Antibody changes against a chagasin-domain protein

The target is a proteinase inhibitor I42 chagasin domain-containing protein from Mycobacteriaceae, or possibly one domain of it.

Target sequence: MALSLTERDDGRRIDVRVGDTIELRLPENAPAGYRWGVDSLDERLLELTETYGDYPGATGSAGVACFQLRVRAPGESVLRLDYRRSWEGDAGVLTRFSVEIAASSE

Starting antibody Fv: VH: EVQLVQSGAEVKKPGSSVKVSCKASGYTFLLHDIHWVRQAPGQGLEWIGEIDPLYDKTNYNQKFKDRATLTVDKSTSTAYMELSSLRSEDTAVYYCARRIDWPQGLGTLGIWGQGTLVTVSS VL: DIQMTQSPSSVSASVGDRVTITCKASQGIDDGLAWYQQKPGKSPKLLIYAANNLQSGVPSRFSDSGSGTDFTLTISSLQPEDFATYFCQQALKIPLTFGGGTKVEIK

Modelled complex:
């Protein structure tokens, strides 16, 4: 099964099965220097298979950061990504996208 | 319903410490940082710091770094703020707070505890 | 630290009045601004986040304009329940910082 997640799924428990794929789409203001990065991913349960940006074209436009994952094994874990402006270091507010992944066999 | 419920009011002497609790419910505690903010009587709001309960990682306002300690108890979904070496100017209502669910809201605090009055007097 | 300067410190107004409150950041904060309402003895209540987003359940008479450093909260037609203190907050950098507050009171 293929699941699609967006920023509106933040804080949810996501029930999946081994072999499922997950597409995570998160708004990203890359021209302003903001980037999503993976903070917590249990590699026993999840494989990050692809990352890319989906931008509407013109320089300075906001877009969407895309993360493709595959469910490899049963178990439970937190999938967490961080959103920050890279040049601000520790002074910048760090915001997050987090979900609980609950994977069952089948 | 997401709720943050704080411990009751305290009266303390100068030089002592206070530890305020904040019990979270209605969401998965590990998924959101807990922020602490105080408000002196008749005055504005002042950010003390935040704690990431997933890793027990803290960030402090430099003003409080030497006196404030933020901790969590994951088993009870409770955050704590301890302030040491209390002075009369530490008299304030202390709030715990959580960010709104929307990541583009950055550091916006959408959910607040009811507040805990700490009075420091001799 | 980003200083947030809020004005006026108080407003005396009548029900039905248009009220404007300004908030100025000491440096650019993009759209990283929030507005809160606080009634005596109560915790702050979020009204507006990311400069232009109205929190769920907040009446449409509340709005924000501005970006960068200069922001304005507008109450288009003041209601009896709107008599309160209002705070702005920059949400871009830690330490999070707040304006000094504007008390809106009955004329």
């Amino acid at each position: 099964m293929a699941l699609s997640l967006t920023e509106r799924d933040d804080g949810r428990r996501i029930d999946v099965r081994v072999g499922d794929t997950i597409e995570l789409r998160l708004p990203e203001n890359a021209p302003a220097g903001y980037r999503w990065g993976v903070d917590s991913l249990d590699e026993r349960l999840l494989e990050l298979t692809e990352t890319y940006g989906d931008y509407p074209g013109a320089t300075g436009s906001a877009g969407v950061a895309c993360f493709q994952l595959r469910v490899r094994a049963p178990g439970e874990s937190v999938l967490r990504l961080d959103y920050r402006r890279s040049w601000e270091g520790d002074a910048g507010v760090l915001t997050r996208f987090s979900v609980e992944i609950a994977a069952s066999s089948e | 319903e997401v709720q943050l419920v704080q411990s009751g009011a305290e009266v303390k002497k100068p030089g002592s410490s206070v530890k305020v609790s904040c019990k979270a419910s209605g969401y998965t505690f590990l998924l959101h940082d807990i922020h602490w903010v105080r408000q002196a009587p008749g005055q504005g709001l002042e950010w003390i710091g935040e704690i990431d309960p997933l890793y027990d990682k803290t960030n402090y306002n430099q003003k409080f770094k030497d006196r404030a300690t933020l901790t969590v108890d994951k088993s009870t979904s409770t955050a704590y703020m301890e302030l040491s070496s209390l002075r009369s100017e530490d008299t304030a209502v202390y709030y715990c707070a959580r960010r709104i669910d929307w990541p583009q809201g950055l550091g916006t605090l959408g959910i607040w505890g009811q507040g805990t009055l700490v009075t420091v007097s001799s | 630290d980003i200083q947030m300067t809020q004005s006026p410190s108080s407003v005396s107004a009548s029900v039905g009045d248009r009220v404007t409150i300004t908030c100025k950041a000491s440096q650019g904060i993009d759209d990283g601004l929030a507005w809160y309402q606080q009634k005596p003895g109560k915790s702050p209540k979020l009204l507006i986040y990311a400069a232009n987003n109205l929190q769920s359940g907040v009446p449409s008479r509340f709005s924000d304009s501005g970006s960068g450093t200069d922001f304005t909260l507008t109450i288009s037609s003041l209601q009896p329940e709107d008599f309160a203190t209002y705070f702005c907050q920059q949400a871009l950098k830690i330490p999070l910082t707040f304006g000094g507050g504007t008390k809106v009171e009955i004329k």

The site is largely a surface of strands, bordered by loops and short helices. It mixes charged target residues such as D10, D39, R80 and R96 with nonpolar ones such as W36, V78 and L94. Antibody residues are marked heavy-chain or light-chain, and numbering runs sequentially along each chain rather than by an antibody scheme. All structures and binding outcomes here are computed by a model, with nothing measured at the bench.

Round 1. Heavy-chain D101, in CDR-H3, only grazes target D10. What does D101P do?

Prediction: The variant ranks lower than the start, which remains the running best. The model cannot place it reliably, so no contacts explain the result, though proline may restrict the loop's shape.

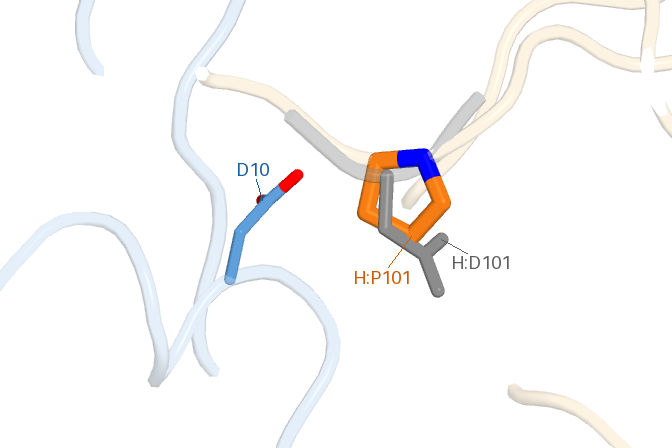
Heavy-chain D101P near target D10, with the old side chain in gray, the new one in orange and the target in blue. Each close-up shows one of several predicted models, with close polar atoms joined by dashes; a bond that most other predictions lack is treated as absent in the text.

Round 2. Heavy-chain Y55, in CDR-H2, hydrogen-bonds to target D39 and rests against target R80. How does Y55K fare?

Prediction: The modelled interaction gets stronger, and the change is carried forward. Lysine forms a salt bridge with target D39 and a hydrogen bond to its backbone. This pairing may outweigh the nearby positive charge of target R80 and the loss of contacts with target Y83 and E88.

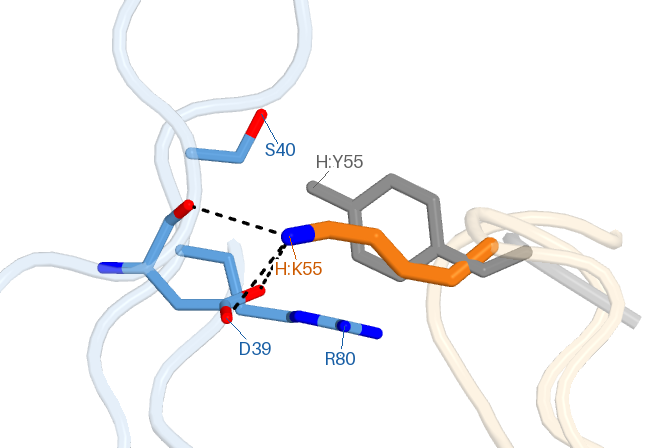
Heavy-chain Y55K with target D39, S40 and R80.

Round 3. Heavy-chain L54, in CDR-H2, lies against target V78 and R80. What follows from L54Q?

Prediction: It scores below the running best. Glutamine still touches target V78 and adds a hydrogen bond to target S40, but leaves target R80. The new bond probably does not repay the loss of leucine's nonpolar packing.

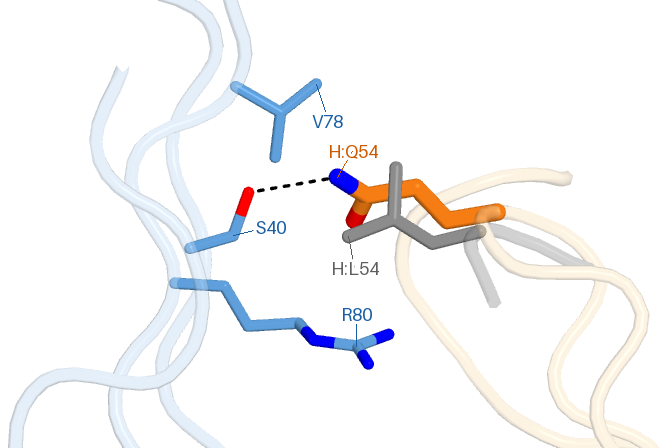
Heavy-chain L54Q with target S40, V78 and R80.

Round 4. Heavy-chain L31, in CDR-H1, sits among target G11, V78 and S98. How does L31Q compare?

Prediction: By the model, this variant is less likely to bind, so leucine stays. Glutamine reaches target G11 and S98 but not V78, suggesting that the hydrophobic contact with the valine matters.

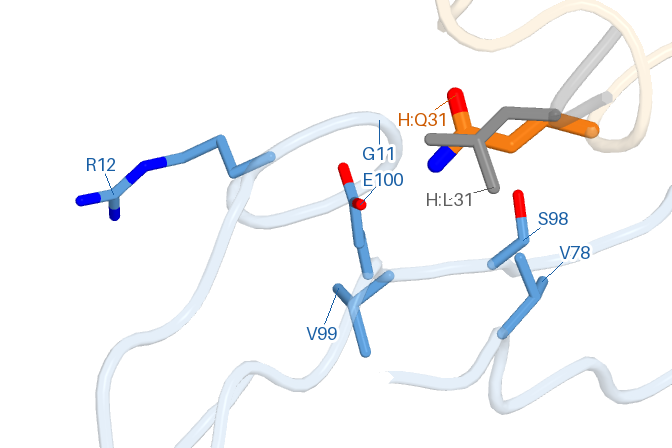
Heavy-chain L31Q with target residues including G11, V78 and S98.

Round 5. Heavy-chain G105, in CDR-H3, has no lasting contact with the target. What happens with G105I?

Prediction: The change is predicted to boost binding and joins the running best. Isoleucine meets target L94, while heavy-chain L106 gains contact with target V93 and a backbone hydrogen bond with target L94. Heavy-chain Q104 adds a backbone hydrogen bond to target T95. The loop seems to settle along this stretch, offsetting the contacts that heavy-chain P103 loses with target E7 and W36, and heavy-chain L31 with target S98.

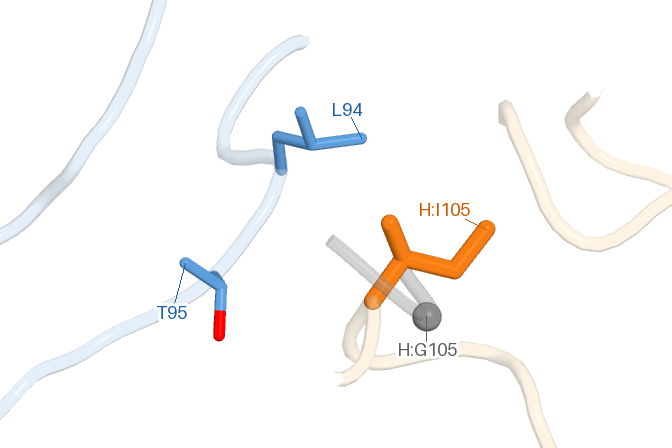
Heavy-chain G105I with target L94 and T95, the old binder overlaid on the new pose.

Round 6. Heavy-chain D52, in CDR-H2, forms a salt bridge with target R80. What is the effect of D52N?

Prediction: The modelled interaction gets much weaker, and the change is dropped. Asparagine hydrogen-bonds to target R80, as do the backbones of heavy-chain L30 and L31. Since asparagine is about the size of aspartate but neutral, the missing charge is the likely cause.

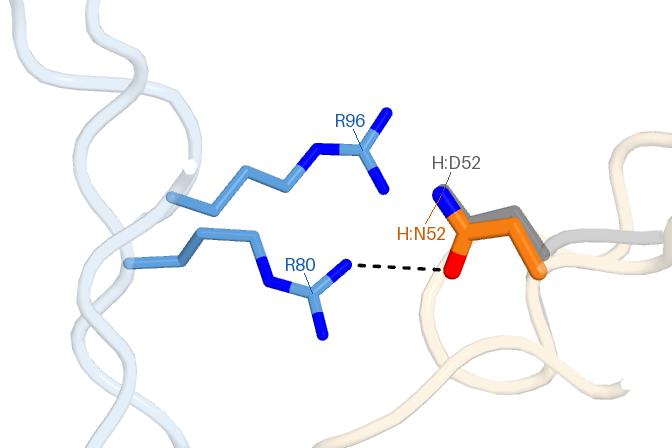
Heavy-chain D52N with target R80 and R96.

Round 7. D52G removes the heavy-chain side chain that pairs with target R80. Where does this variant rank?

Prediction: It ranks lower than the running best, so aspartate stays. Glycine makes no persistent contact, again pointing to the salt bridge. The contacts do not clearly explain why the drop is smaller than with asparagine.

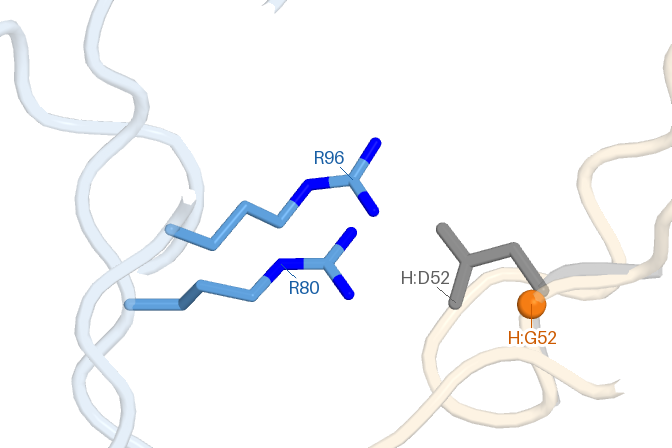
Heavy-chain D52G with target R80 and R96.

Round 8. Light-chain D30, in CDR-L1, just brushes target R85 in the running best. What does D30S do?

Prediction: The two designs score about the same, and the change is not kept. Serine makes no regular contact with the target, and the faint one it replaces was probably contributing little.

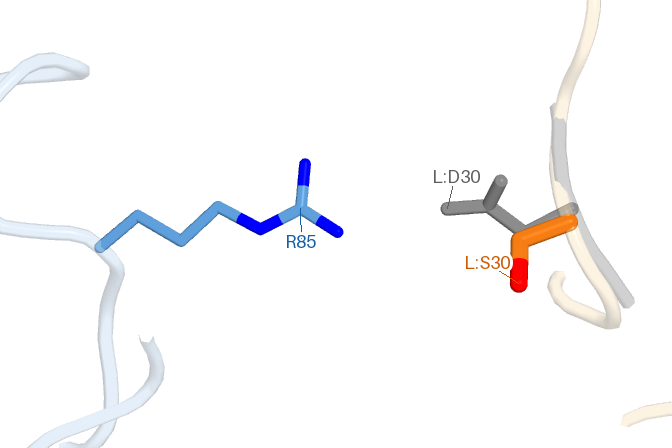
Light-chain D30S with target R85.

Round 9. Heavy-chain T28, in CDR-H1, makes only glancing contact with target E100. How does T28I fare?

Prediction: It scores above the running best and replaces it. Isoleucine lies against target R13 and E100, whose side chains offer nonpolar stems beneath their charged tips. Heavy-chain L31 also gains packing with target S98 and V99 and a backbone hydrogen bond to that serine. A closer fit of CDR-H1 plausibly outweighs the light-chain contacts lost at target E88 and A91.

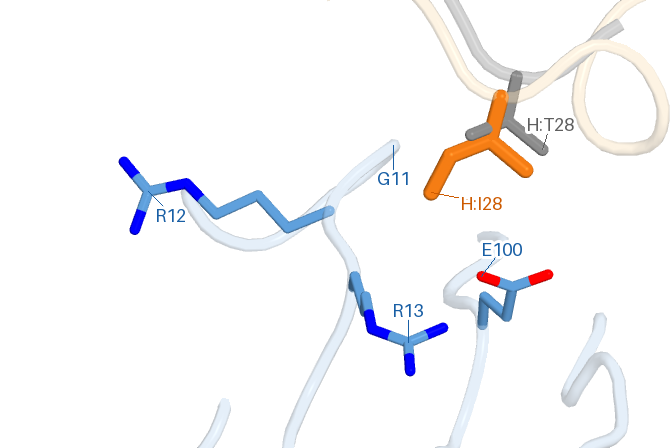
Heavy-chain T28I with target G11, R12, R13 and E100.

Round 10. Heavy-chain H32, also in CDR-H1, does not consistently touch the target. What comes of H32F?

Prediction: The variant is more likely to bind, by the model, and becomes the running best. Phenylalanine rests on target G11. Glycine leaves its backbone exposed, which may give the nonpolar ring a surface to cover.

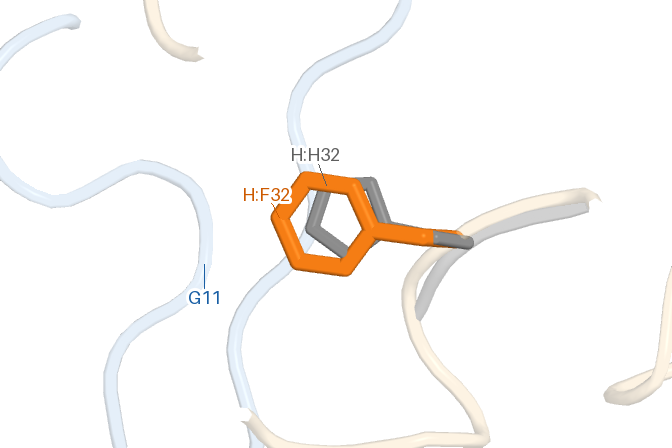
Heavy-chain H32F with target G11.

Round 11. Heavy-chain W102, in CDR-H3, now spreads across target E7, D10, P27, W36 and T95. What happens with W102E?

Prediction: The change is predicted to diminish binding and is set aside. Glutamate holds none of these contacts. It lacks the broad ring and is probably also repelled by the acidic target residues E7 and D10.

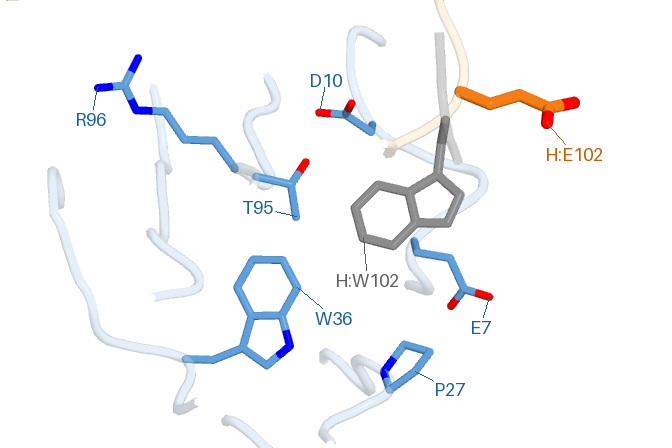
Heavy-chain W102E with target E7, D10, P27, W36, T95 and R96.

Round 12. Heavy-chain I105 leans on target L94. How does I105V, which removes one carbon, compare?

Prediction: It ranks about level, and isoleucine is retained. Valine still reaches target L94, so either branched nonpolar side chain appears sufficient.

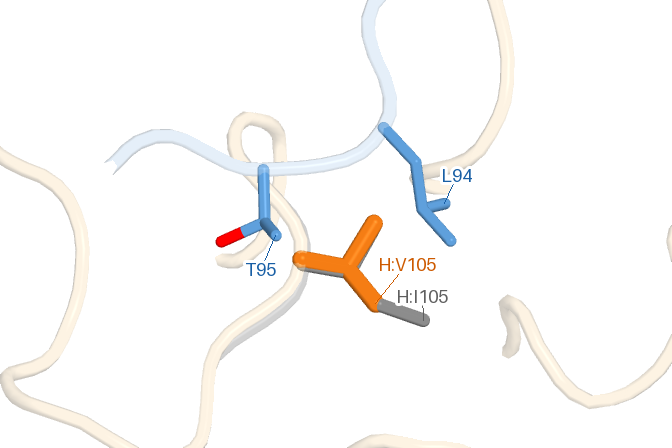
Heavy-chain I105V with target L94 and T95.

Round 13. Heavy-chain L31 now touches target G11, V78, S98 and V99, with a backbone hydrogen bond to the serine. What does L31M do?

Prediction: The variant scores far below the running best and is discarded. Methionine reaches target E100 but loses target V78 and the hydrogen bond. Being hydrophobic seems insufficient here, and leucine's branched shape may be what fits.

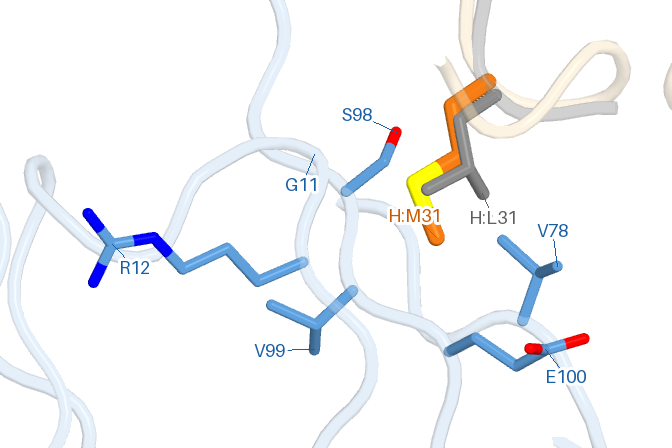
Heavy-chain L31M with target G11, R12, V78, S98, V99 and E100.

Round 14. Heavy-chain W102 covers target E7, D10, P27, W36 and T95. What follows when W102H puts a different aromatic ring there?

Prediction: The modelled interaction gets weaker, so tryptophan stays. Histidine only skims target D10. Heavy-chain P103 picks up contacts with target E7 and D10, while heavy-chain I28 loses target R12. The smaller ring probably cannot span the patch.

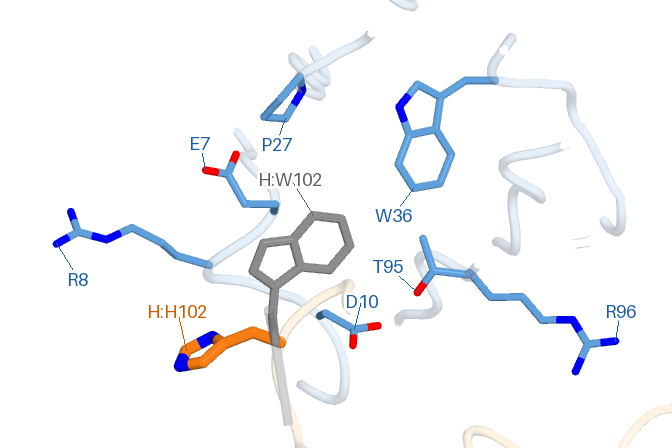
Heavy-chain W102H with target residues including E7, D10, P27, W36 and T95.

Round 15. Heavy-chain L31 is lodged among target G11, V78, S98 and V99. Where does L31H rank?

Prediction: It ranks far lower, leaving the running best unchanged. Histidine hydrogen-bonds to target S98 but, like glutamine and methionine, misses target V78. Heavy-chain I28 also loses target E100, and heavy-chain F32 loses target G11, suggesting that a poor fit here unsettles neighbouring parts of the loop.

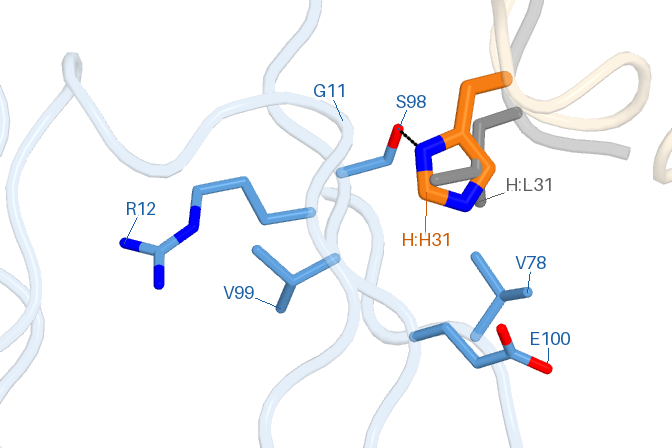
Heavy-chain L31H with target G11, R12, V78, S98, V99 and E100.

Round 16. Heavy-chain R99, in CDR-H3, forms a salt bridge with target D10. What is the effect of R99N?

Prediction: Expected binding hardly moves, and arginine is kept. Asparagine has no stable contact, but heavy-chain Q104 gains hydrogen bonds to target D10 and the backbone of target R96, and heavy-chain W102 reaches target F97. These gains may balance the lost bridge and the reduced contact with target D39, L94 and T95.

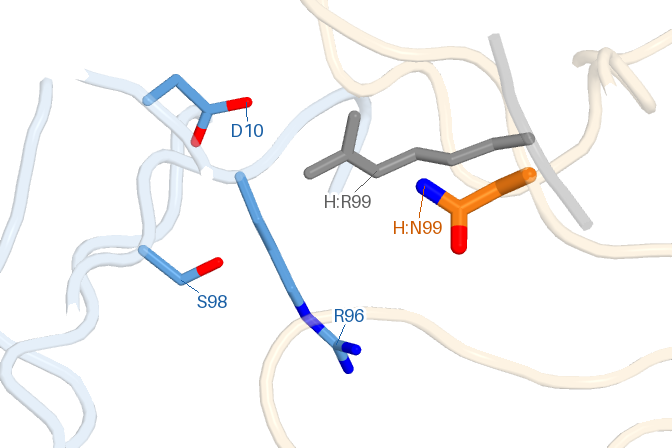
Heavy-chain R99N with target D10, R96 and S98.

Round 17. Heavy-chain K55 bonds to both the side chain and the backbone of target D39, close to the positive target R80. What happens when K55Y restores the starting residue?

Prediction: The variant scores about even with the running best, which keeps lysine. Tyrosine lies against target D39 and hydrogen-bonds to its side chain and backbone. Lysine's advantage in round 2 therefore seems to depend on the rest of the design.

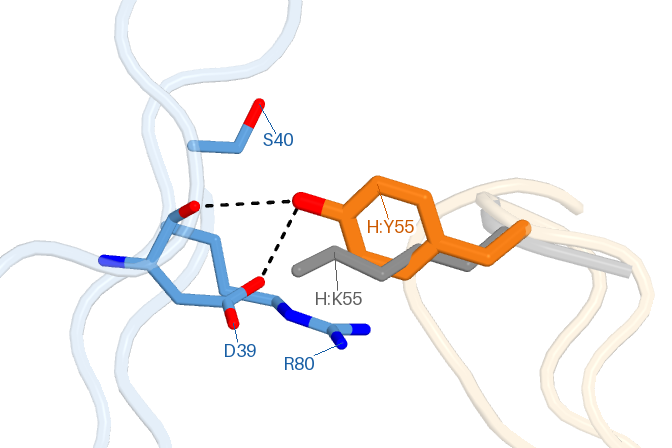
Heavy-chain K55Y with target D39, S40 and R80.

Round 18. Heavy-chain D52 pairs its charge with target R80. How does D52Y fare?

Prediction: By the model, the variant is far less likely to bind, and it is not kept. Tyrosine rests against target R80 without a salt bridge. Heavy-chain L54 loses that arginine and heavy-chain L31 loses its hydrogen bond to target S98, although light-chain I94 gains a backbone bond with target A91. Lost charge is again the likely cause, perhaps compounded by bulk.

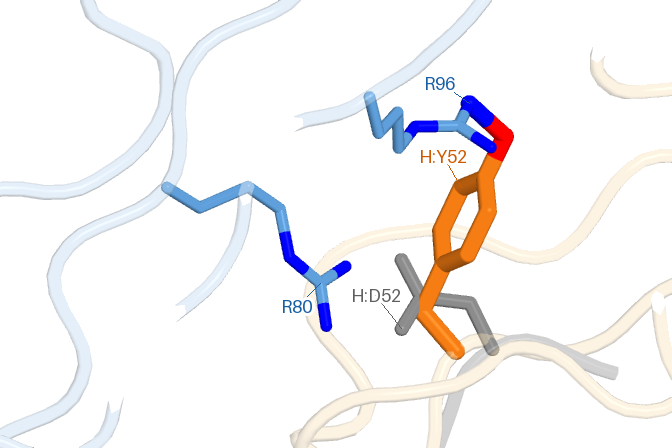
Heavy-chain D52Y with target R80 and R96.

The best design overall is the one from round 10, carrying heavy-chain T28I, H32F, Y55K and G105I. It ranks far higher than the start, and the model is confident of its interface.

Final sequences: VH: EVQLVQSGAEVKKPGSSVKVSCKASGYIFLLFDIHWVRQAPGQGLEWIGEIDPLKDKTNYNQKFKDRATLTVDKSTSTAYMELSSLRSEDTAVYYCARRIDWPQILGTLGIWGQGTLVTVSS VL: DIQMTQSPSSVSASVGDRVTITCKASQGIDDGLAWYQQKPGKSPKLLIYAANNLQSGVPSRFSDSGSGTDFTLTISSLQPEDFATYFCQQALKIPLTFGGGTKVEIK

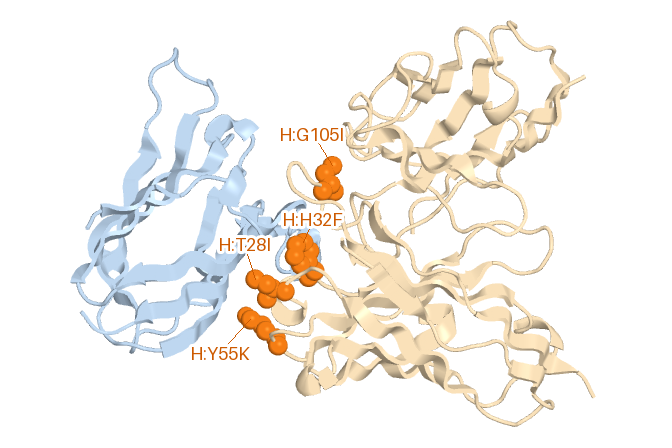
The whole final complex, with the target in pale blue, the binder in pale orange and side chains that differ from the start as orange spheres.

Against this target, the predictions favor an interface carried by the heavy-chain loops. In CDR-H1 they favor leucine at position 31, reaching target V78, flanked by isoleucine at 28 and phenylalanine at 32. In CDR-H2 they favor a negatively charged aspartate at 52 facing target R80, a nonpolar leucine at 54, and a partner for target D39 at 55, where lysine and tyrosine do about equally well in the final design. In CDR-H3 they favor the broad tryptophan ring at 102 and a branched nonpolar residue, isoleucine or valine, at 105 beside target L94.

The charges at heavy-chain 99 and light-chain 30 each appear dispensable. The changes to avoid, by the model, are removing the charge at heavy-chain 52, replacing heavy-chain L31 even with methionine, making heavy-chain 54 polar, trading heavy-chain W102 for a smaller or acidic residue, and placing proline at heavy-chain 101.